Student: I want to learn what makes an antibody better against this target, an ABM domain-containing protein from Sphingomonadales. Here are the sequences, the design being a heavy-chain and light-chain variable pair.

Target: MAFSFLSRFRIKGECEDEFLALAREMEVLAQQEPGTLHYKFFRLAEPGMFAVHESFVDQQADEAHMAYAHNRPLIARIVDCMDGAYERELLFDLEPHPKG

Starting design: VH: EVQLVESGPALVKPTQTLTLTCSFSGFSLSADFVEISWIRQPPGKALEWLALIFDVFGRDYITYSSSLKTRLTISKDTSKSQVVLTMTNMDPVDTATYYCARFSHVPGTRAFPIDLWGRGTLVTVSS VL: QPVLTQPPSASGTPGQRVTISCSGSSSNIGSFGASWYQQVPGTAPKLLIYGSGSRASGVPDRFSGSKSATSASLAISGLQSEDEADYYCAALSRSTNEGEVFGGGTKLTVL

The predicted pose of the binder on its target:
């Protein structure tokens, strides 16, 4: 029922400090978004590698998250900070997820 | 050459559906992280944003003007490098020049301005 | 209520410096800066200034921009007859889910 995924990506070394600030800003804003259940960035073990776990009540909530005016410039800057690599894996609950 | 070219009817009757096509060249929606928007301008009046579409890693994201959302549909046809806007139930107050426009991120910044405009197409809705 | 407010008109003589204001709020200009577009009558708009201070490619040095926490300003120094046009400020806004919010435009007349 929830629309969830894990995205993994590399951040350019010269962008890392800015990326960490952008990631923190997006996490704070996500707490205010209806339909966003979980939004958290992680550092991975390999230097320069990061991930974000995103979970939404449905696919429409993900579309709304991407369309919020406050997110669009932040997402664009994060994408500019990426070193080209990007992988996304859909996540499915092991049991039916109650609507949030 | 990087271009946007609008096409569609110059004259529409009230209640009809307007279909506008923006043909673009010289860039990719997915590869360049850009957004295509429709913006209109009634004669002698201000610019009004209508809708946008963009692609992030192969997924389409769409946003509509909240006041016009029930009348608008935006889509893309990747094989033709086109973005299409439809607007239902046209009324004489919808008479305007309709522009296709590109939002483009400025690398190294948070700026995301409209860096490219089509020349616009005048659509007149008869009274 | 317009989200971004511009004076409806401005004027100057060749060589003069003219400024055009754009009044907004912390939720738009303060958060995202502003862009400025020039529209010569009968033509499409053209980007002049983004981020409230950076010039787009090919825009002469005599165009400049600035912002505060709630407003933006476009300045044109060394005014020329070809600068006669409509000028629009624009910004993103946290208080709306619009892709771009435009000011009402300022008609600049070169006397």
């Amino acid at each position: 029922m929830a629309f969830s995924f894990l995205s993994r990506f590399r951040i350019k070394g010269e962008c890392e400090d800015e990326f960490l600030a952008l990631a923190r800003e997006m996490e704070v804003l996500a707490q205010q978004e209806p339909g966003t259940l979980h939004y958290k960035f992680f550092r991975l073990a390999e230097p320069g590698m990061f991930a974000v776990h995103e979970s939404f009540v449905d696919q429409q909530a993900d579309e709304a998250h991407m369309a919020y005016a406050h997110n669009r410039p932040l997402i664009a800057r994060i994408v500019d900070c990426m070193d080209g690599a990007y992988e996304r894996e859909l996540l499915f609950d092991l049991e039916p997820h109650p609507k949030g | 050459e990087v271009q946007l070219v609008e096409s569609g009817p110059a004259l529409v009757k009230p209640t009809q559906t307007l279909t506008l096509t923006c043909s673009f060249s010289g860039f990719s929606l997915s590869a360049d992280f850009v957004e295509i928007s429709w913006i209109r301008q009634p004669p002698g009046k201000a610019l009004e944003w209508l809708a946008l579409i963009f692609d992030v890693f192969g997924r389409d994201y769409i946003t509509y003007s909240s006041s016009l959302k029930t009348r608008l549909t935006i889509s893309k046809d990747t094989s033709k490098s086109q973005v299409v806007l439809t607007m239902t139930n046209m009324d004489p107050v919808d008479t305007a020049t309709y522009y296709c426009a590109r939002f483009s991120h400025v690398p190294g910044t948070r700026a995301f301005p409209i860096d490219l405009w089509g020349r616009g197409t005048l659509v007149t809705v008869s009274s | 209520q317009p989200v971004l407010t511009q004076p409806p008109s401005a004027s100057g003589t060749p060589g003069q410096r003219v400024t055009i204001s754009c009044s907004g709020s912390s939720s738009n200009i303060g958060s995202f800066g502003a862009s400025w577009y020039q529209q010569v009558p009968g033509t499409a708009p053209k980007l002049l200034i983004y981020g409230s201070g950076s010039r787009a490619s090919g825009v002469p040095d005599r165009f400049s921009g600035s912002k505060s926490a709630t407003s933006a300003s476009l300045a044109i120094s060394g005014l020329q007859s070809e600068d006669e046009a409509d000028y629009y400020c624009a910004a993103l806004s946290r208080s709306t889910n619009e892709g771009e919010v435009f000011g009402g435009g300022t008609k600049l007349t070169v006397l």

How does it sit?

Tutor: Residue numbers simply run along each chain as shown. Each structure here, and each effect on binding, is a computed judgment from how a structure prediction model rates the interface, not a measurement.

The heavy chain covers most of the site, which is largely helical. Its Phe33 and Phe112 rest on target Ala76, while Phe54, Val56 and Tyr61 gather around target Met66. Phe57 reaches target Met82 and Tyr86. Charges frame this greasy middle: heavy-chain Glu35 pairs with target Arg72, Arg59 with target Asp62, and Arg110 with target Glu25. His105 lies against target Ala76, Arg77 and Asp80, and the backbone of Gly108 hydrogen-bonds to Asp80. The light chain adds Phe32 over target Ala69, His70 and Pro73, Leu92 on Pro73, Arg94 on His70, and a backbone hydrogen bond from Gly99 to Arg72. This design is the first incumbent.

Student: Take a double mutant, heavy-chain Gly108Val plus light-chain Phe32Leu. What happens?

Tutor: The modelled interaction gets weaker, so the incumbent stays. Val108 has no steady contact with the target, and the backbone hydrogen bond to Asp80 is gone. Leu32 keeps only a faint touch on Ala69 and His70 and loses Pro73. The smaller, non-aromatic side chain probably covers less surface, but the two swaps come together, so neither can be blamed alone.

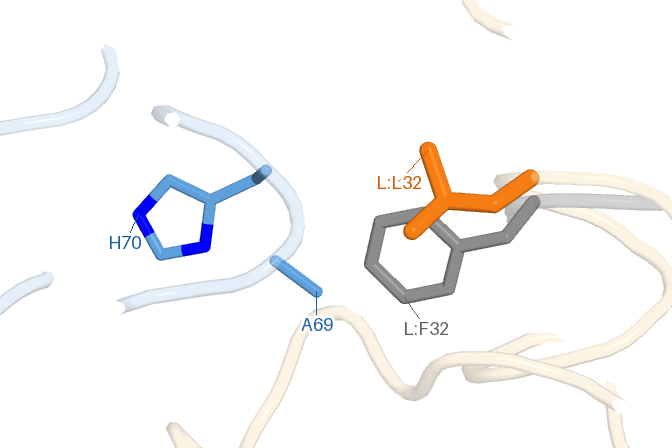
Close-up of light-chain Phe32Leu, with the old side chain gray, the new one orange, and target residues Ala69 and His70 blue. Only one of the repeated predictions is pictured each time, with dashes for its possible hydrogen bonds; the text goes by what most predictions agree on, which may be fewer bonds.

Student: Next, light-chain Asn97Ala. Asn97 only grazes target Ala67, Tyr68 and Ala69. Does trimming it matter?

Tutor: The swap is predicted to be tolerated, with binding about level, and the incumbent stays. Ala97 still brushes Ala67 and Tyr68. Since Asn97 makes little contact in this pose, there is probably little to lose.

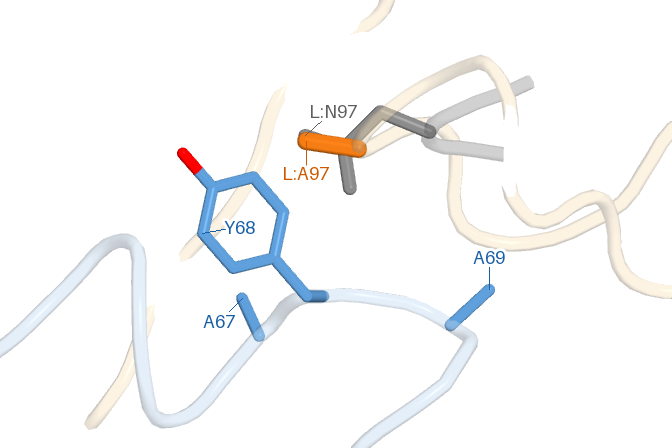
Close-up of light-chain Asn97Ala beside target residues Ala67, Tyr68 and Ala69.

Student: What about heavy-chain His105Trp, a much larger aromatic ring against Ala76, Arg77 and Asp80?

Tutor: It leaves predicted binding essentially unchanged, and it is not carried forward. Trp105 touches the same three target residues as His105. Around it, some contacts shift: Phe33 gains Val79, while Phe54 trades Met66 for Arg72. Extra size at position 105 seems to buy nothing by itself here.

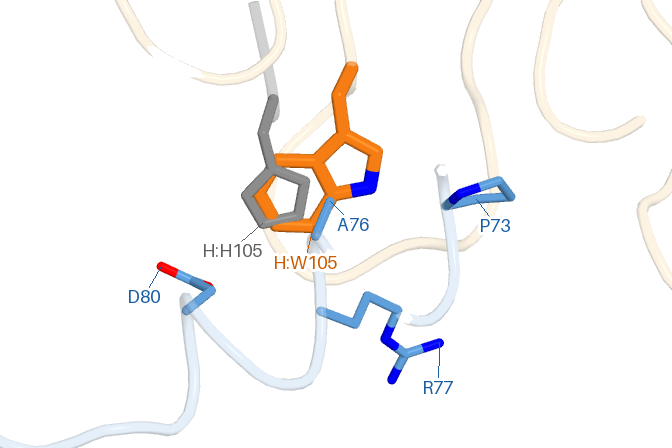
Close-up of heavy-chain His105Trp near target residues Pro73, Ala76, Arg77 and Asp80.

Student: Now light-chain Glu98Trp. Glu98 hardly meets the target, only skimming Ala69. Could a big ring do more?

Tutor: This swap is predicted to be severely damaging, and the incumbent stays. Oddly, the contact list grows: Trp98 packs against target Tyr68, and its backbone hydrogen-bonds to Arg72. The contacts therefore don't explain the drop. One possibility is that so bulky a side chain fits poorly at this spot. It is a useful warning that more contacts need not mean a better predicted binder.

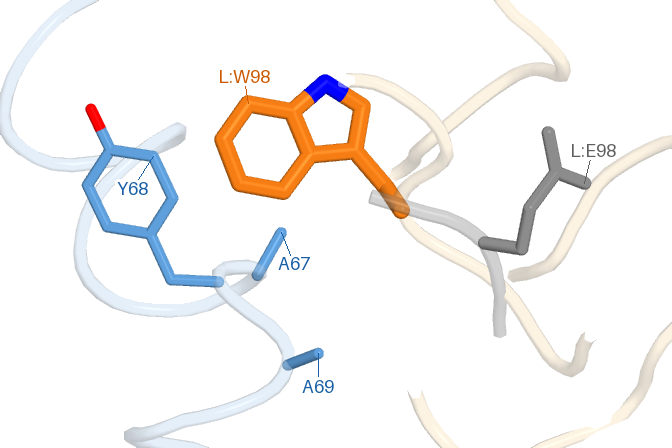
Close-up of light-chain Glu98Trp beside target residues Ala67, Tyr68 and Ala69.

Student: Consider heavy-chain His105Arg plus Arg110Met. One swap adds a positive charge, the other removes one.

Tutor: Together they are predicted to impair binding, so neither is kept. Arg105 does form a salt bridge with target Asp80, as opposite charges should, though it no longer rests on Arg77. Met110 holds on to Leu74 but gives up both Arg77 and the salt bridge to Glu25. The new charge pair may simply not repay what is lost, and the data can't divide the effect between the two.

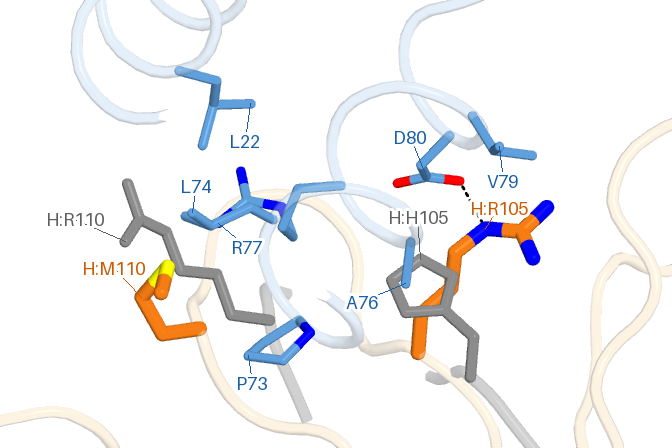
Close-up of heavy-chain His105Arg and Arg110Met, with target residues including Leu74, Ala76, Arg77 and Asp80.

Student: And heavy-chain Tyr61Lys plus Arg110Leu?

Tutor: Predicted binding barely moves, and the incumbent remains. Lys61 keeps Tyr61's contacts with Glu63 and Met66 and adds Ala67. Leu110 loses the salt bridge to Glu25, yet it packs on Pro73 as well as Leu74 and Arg77. Greasy contact may make up for the missing charge pair, although the swap at 61 could be hiding a cost at 110.

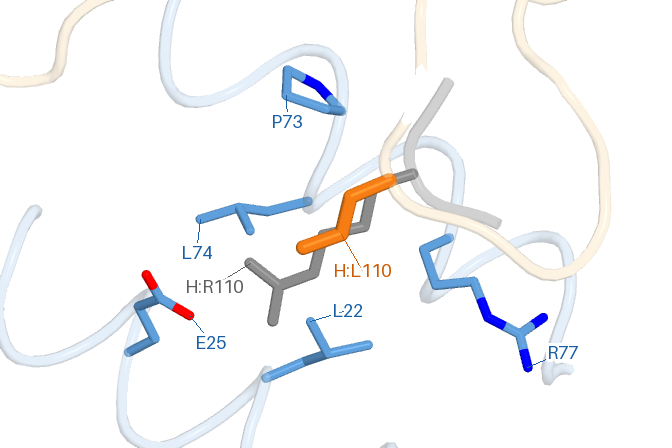
Close-up of heavy-chain Arg110Leu near target residues Leu22, Glu25, Pro73, Leu74 and Arg77.

Student: Try something subtle: heavy-chain Val56Ile, against target Met66.

Tutor: This one is predicted to improve binding, and Ile56 is carried forward into a new incumbent. Position 56 touches Met66 both before and after, so the gain isn't a new partner. Isoleucine is slightly larger and just as greasy, which probably suits a methionine neighbor. Nearby, Phe33 gains Val79, and Glu35 and Phe54 now pack on Arg72. Similar shifts at Phe33 and Phe54 accompany mutants that show no gain, so they are weak evidence on their own.

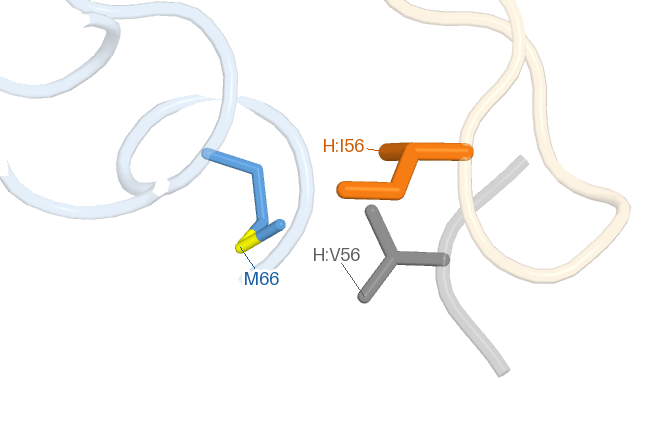
Close-up of heavy-chain Val56Ile beside target residue Met66.

Student: With Ile56 in place, return to position 105 and try heavy-chain His105Tyr.

Tutor: The modelled interaction gets stronger again, and Tyr105 joins Ile56 in the incumbent. His105 now packs on Ala76 and Asp80; Tyr105 covers both, adds Arg77, and makes a hydrogen bond to Asp80. Compare Trp105, which has the bulk but shows no such bond and no predicted gain. An aromatic ring that also carries a hydroxyl seems to suit a spot where greasy and acidic residues meet. Phe112 drops its contact with Ala76, evidently at no net cost.

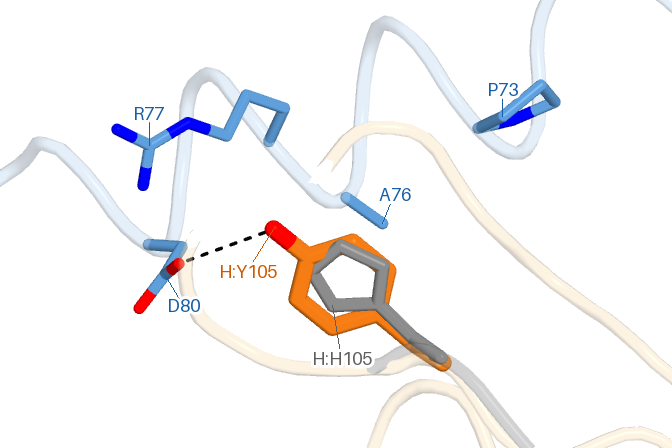
Close-up of heavy-chain His105Tyr near target residues Pro73, Ala76, Arg77 and Asp80.

Student: Heavy-chain Arg59 now bridges both Asp62 and Glu63 of the target. What does Arg59Lys do, keeping the charge on a different side chain?

Tutor: It is predicted to be neutral, so Arg59 stays. Lys59 keeps a salt bridge to Glu63, and packs on it, but loses the one to Asp62. Holding a positive charge near these acids is probably enough to keep things level.

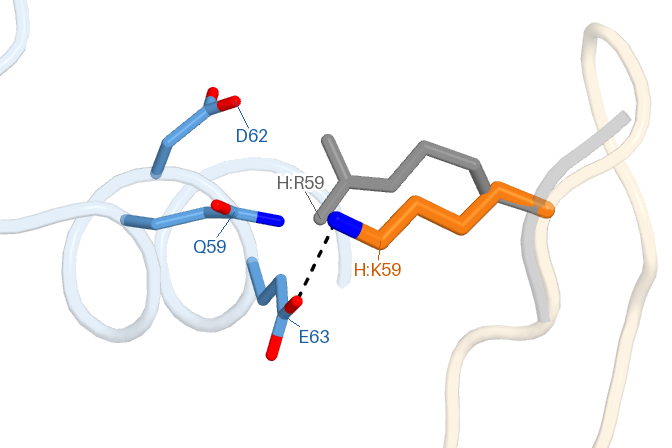
Close-up of heavy-chain Arg59Lys beside target residues Gln59, Asp62 and Glu63.

Student: On the light chain, what about Ser93Asp plus Arg94Ser? Arg94 currently pairs with target Glu25 and packs on Leu29.

Tutor: The pair is predicted to diminish binding sharply, and both swaps are dropped. Ser94 is too short to replace Arg94: the salt bridge and the Leu29 contact both vanish, leaving a faint touch on Ala69. Asp93 gains only a similar graze. On the heavy chain, Glu35, Leu52 and Phe54 all lose their packing on Arg72. The lost reach of Arg94 is a plausible cause, but Asp93 may contribute too.

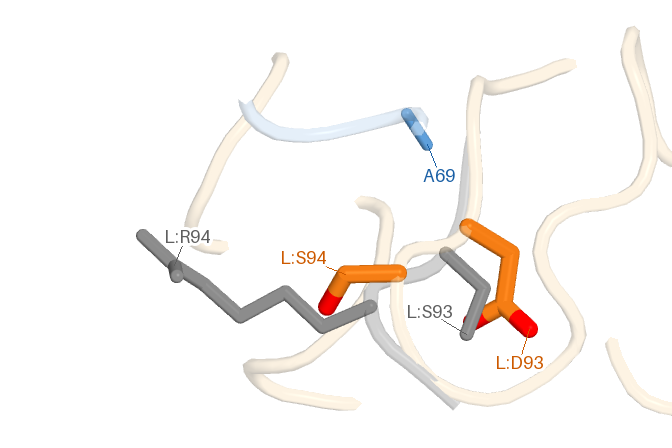
Close-up of light-chain Ser93Asp and Arg94Ser near target residue Ala69.

Student: Then heavy-chain Tyr61Ile plus light-chain Leu92Ile?

Tutor: Together they are predicted to be advantageous, and both go into the incumbent. Ile61 keeps Glu63 and Met66 and adds Ala67, while Ile92 rests on Ala69 and Pro73 just as Leu92 does. A compact greasy side chain plausibly suits the Met66 and Ala67 surface. The changed contacts point toward position 61, but no mutant separates the two swaps, so the credit stays shared.

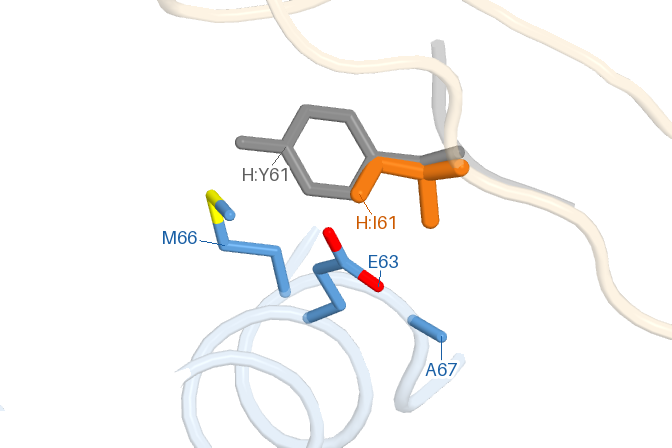
Close-up of heavy-chain Tyr61Ile beside target residues Glu63, Met66 and Ala67.

Student: The surroundings of heavy-chain Arg59 have changed, and it now bridges only Asp62. Does Arg59Lys read differently in this setting?

Tutor: No, predicted binding again holds about level, and Arg59 is retained. This time Lys59 forms no salt bridge and packs on Met66 instead. Arg59 also sits close to target Arg88, a like charge, so its bridge to Asp62 may be partly offset from the start.

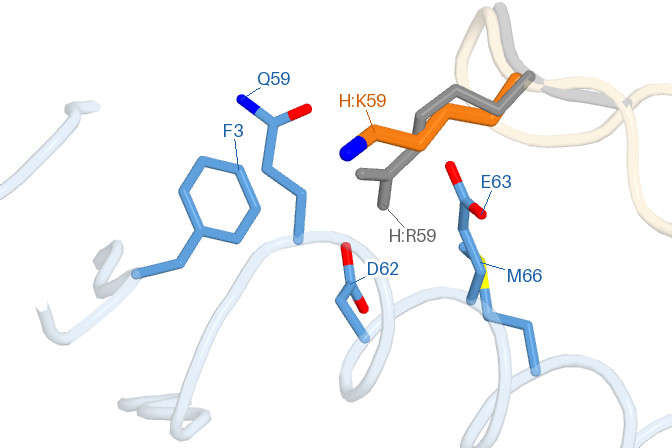
Close-up of heavy-chain Arg59Lys near target residues Phe3, Gln59, Asp62, Glu63 and Met66.

Student: Let's test the center: heavy-chain Phe33Val. Phe33 packs on target Ile75, Ala76 and Val79.

Tutor: The modelled interaction gets much weaker, and Phe33 stays. Val33 only grazes Ala76 and loses Ile75 and Val79. Valine is greasy but far smaller, so it likely leaves this surface poorly covered. The neighbors suffer as well: Phe54 loses Arg72, and Phe57 loses Met66 and Ile75.

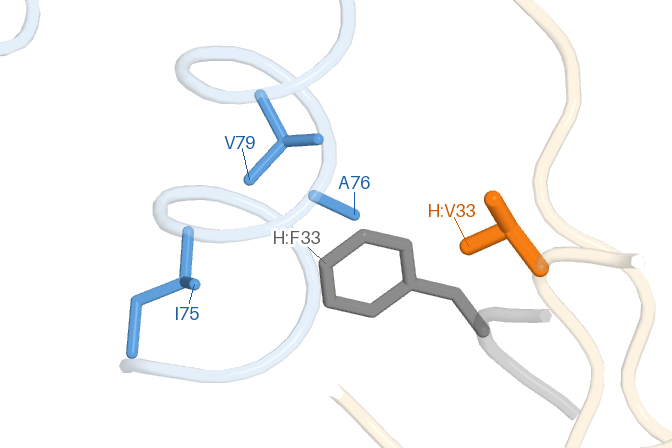
Close-up of heavy-chain Phe33Val beside target residues Ile75, Ala76 and Val79.

Student: What if position 59 gives up its charge entirely, with heavy-chain Arg59Leu?

Tutor: That is also predicted to be tolerated, with no real change, and the incumbent stands. Leu59 loses the salt bridge to Asp62 and packs on Met66. As with lysine, greasy contact may balance the lost charge pair.

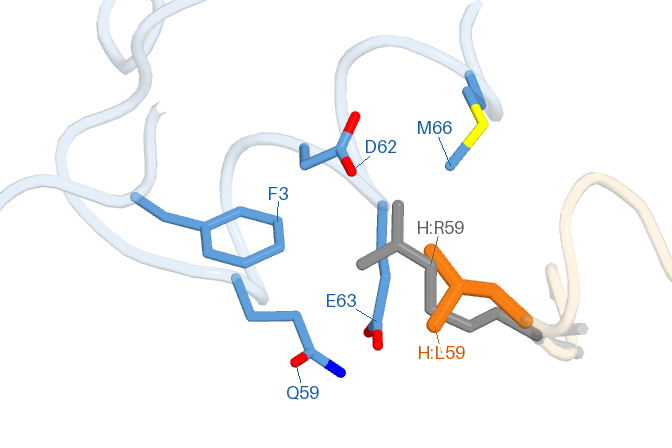
Close-up of heavy-chain Arg59Leu near target residues Phe3, Gln59, Asp62, Glu63 and Met66.

Student: Heavy-chain Gly108 hydrogen-bonds to Asp80 through its backbone. Would Gly108Arg, with a long positive side chain, add to that?

Tutor: It is predicted to impair binding, so Gly108 stays. The backbone hydrogen bond to Asp80 survives, and the arginine side chain adds no listed contact. The contacts don't account for the loss; a large side chain where there was none may be hard to accommodate.

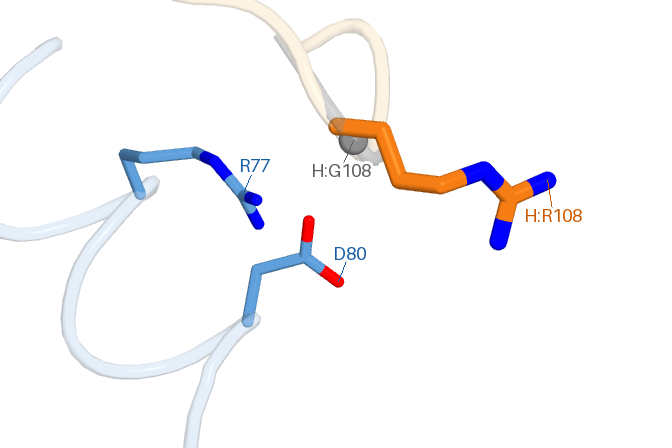
Close-up of heavy-chain Gly108Arg near target residues Arg77 and Asp80.

Student: Back to light-chain Arg94, this time alone: Arg94Thr. Arg94 bridges Glu25 and packs on Leu29 and His70.

Tutor: Predicted binding stays about where it is, and Arg94 is kept. Thr94 loses the salt bridge but still packs on Leu29 and His70. That refines the lesson from Ser93Asp plus Arg94Ser, where the packing disappears too: contact with Leu29 and His70 may matter more here than the charge.

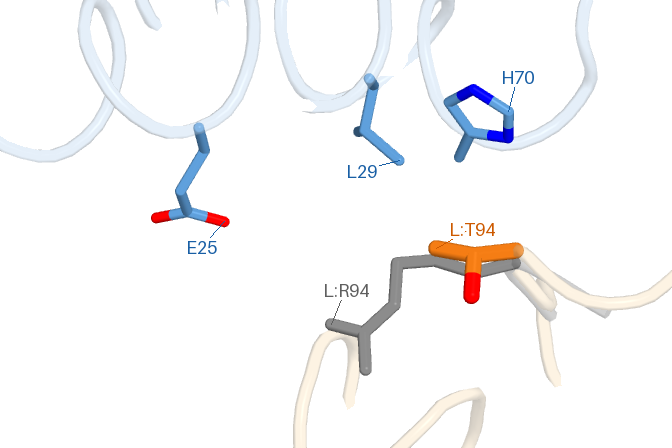
Close-up of light-chain Arg94Thr beside target residues Glu25, Leu29 and His70.

Student: And heavy-chain Gly108Arg plus Phe112Ile? Phe112 now packs on Arg72 and Pro73.

Tutor: The double mutant is predicted to be badly damaging, and the incumbent stays. Gly108Arg alone already weakens the modelled interaction, but less severely, so Phe112Ile appears to add harm, at least alongside Arg108. Ile112 still touches Arg72 and Pro73, so the listed partners don't show why; losing the broad aromatic ring is one possible reason. Elsewhere, Phe33 loses Val79 and Phe57 loses Met66.

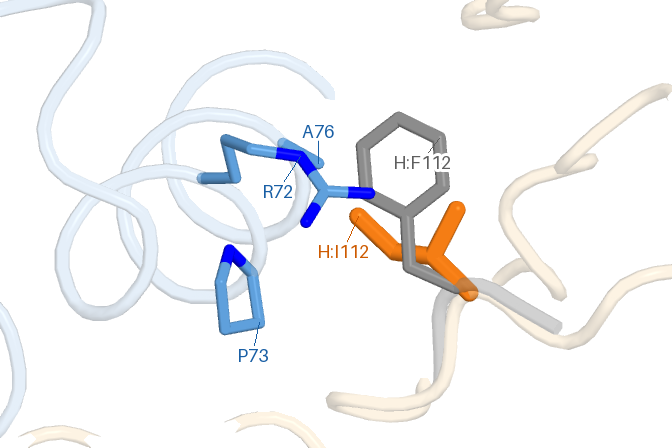
Close-up of heavy-chain Phe112Ile near target residues Arg72, Pro73 and Ala76.

Student: So which design stands at the end?

Tutor: The incumbent with heavy-chain Val56Ile, Tyr61Ile and His105Tyr plus light-chain Leu92Ile. It is predicted to bind far better than the starting design, and its modelled interface is confident.

Final design: VH: EVQLVESGPALVKPTQTLTLTCSFSGFSLSADFVEISWIRQPPGKALEWLALIFDIFGRDIITYSSSLKTRLTISKDTSKSQVVLTMTNMDPVDTATYYCARFSYVPGTRAFPIDLWGRGTLVTVSS VL: QPVLTQPPSASGTPGQRVTISCSGSSSNIGSFGASWYQQVPGTAPKLLIYGSGSRASGVPDRFSGSKSATSASLAISGLQSEDEADYYCAAISRSTNEGEVFGGGTKLTVL

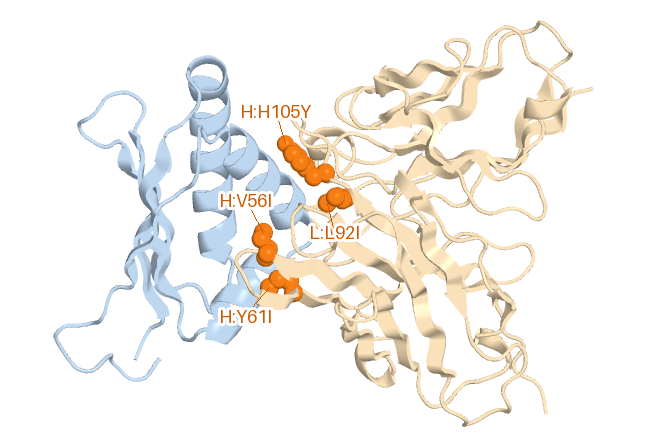
The whole final complex, with the target pale blue, the binder pale orange, and the side chains that differ from the start shown as orange spheres.

Student: What, then, does this target want from a binder?

Tutor: The predictions favor a greasy, well-filled center with polar contacts around it. Heavy-chain position 33 wants a large aromatic over Ile75, Ala76 and Val79, and valine is a poor substitute. Position 112 also seems to want its phenylalanine, though that evidence comes only alongside Arg108. Facing Met66, isoleucine is favored at 56 and probably at 61, where the gain is shared with light-chain Ile92. Position 105 favors tyrosine, which combines packing with a hydrogen bond to Asp80; tryptophan brings no gain, and arginine fares badly in company with Met110.

Charge matters less uniformly. Position 59 accepts arginine, lysine or leucine. Light-chain position 94 accepts threonine, so keeping contact with Leu29 and His70 looks wiser than relying on the bridge to Glu25. Heavy-chain position 110 stays unsettled, since both of its swaps come with partners.

As for what to avoid, keep heavy-chain Gly108 as glycine, and don't put tryptophan at light-chain 98. Light-chain Phe32 is best left alone until it is tested by itself. Asn97 tolerates alanine in the starting design, but in the final one it hydrogen-bonds to the backbone of Ala69, so that freedom may no longer hold. Heavy-chain Glu35, Phe54 and Phe57 touch the target throughout but are never swapped, so their importance is only suggested. Whether any of these designs really binds remains unknown.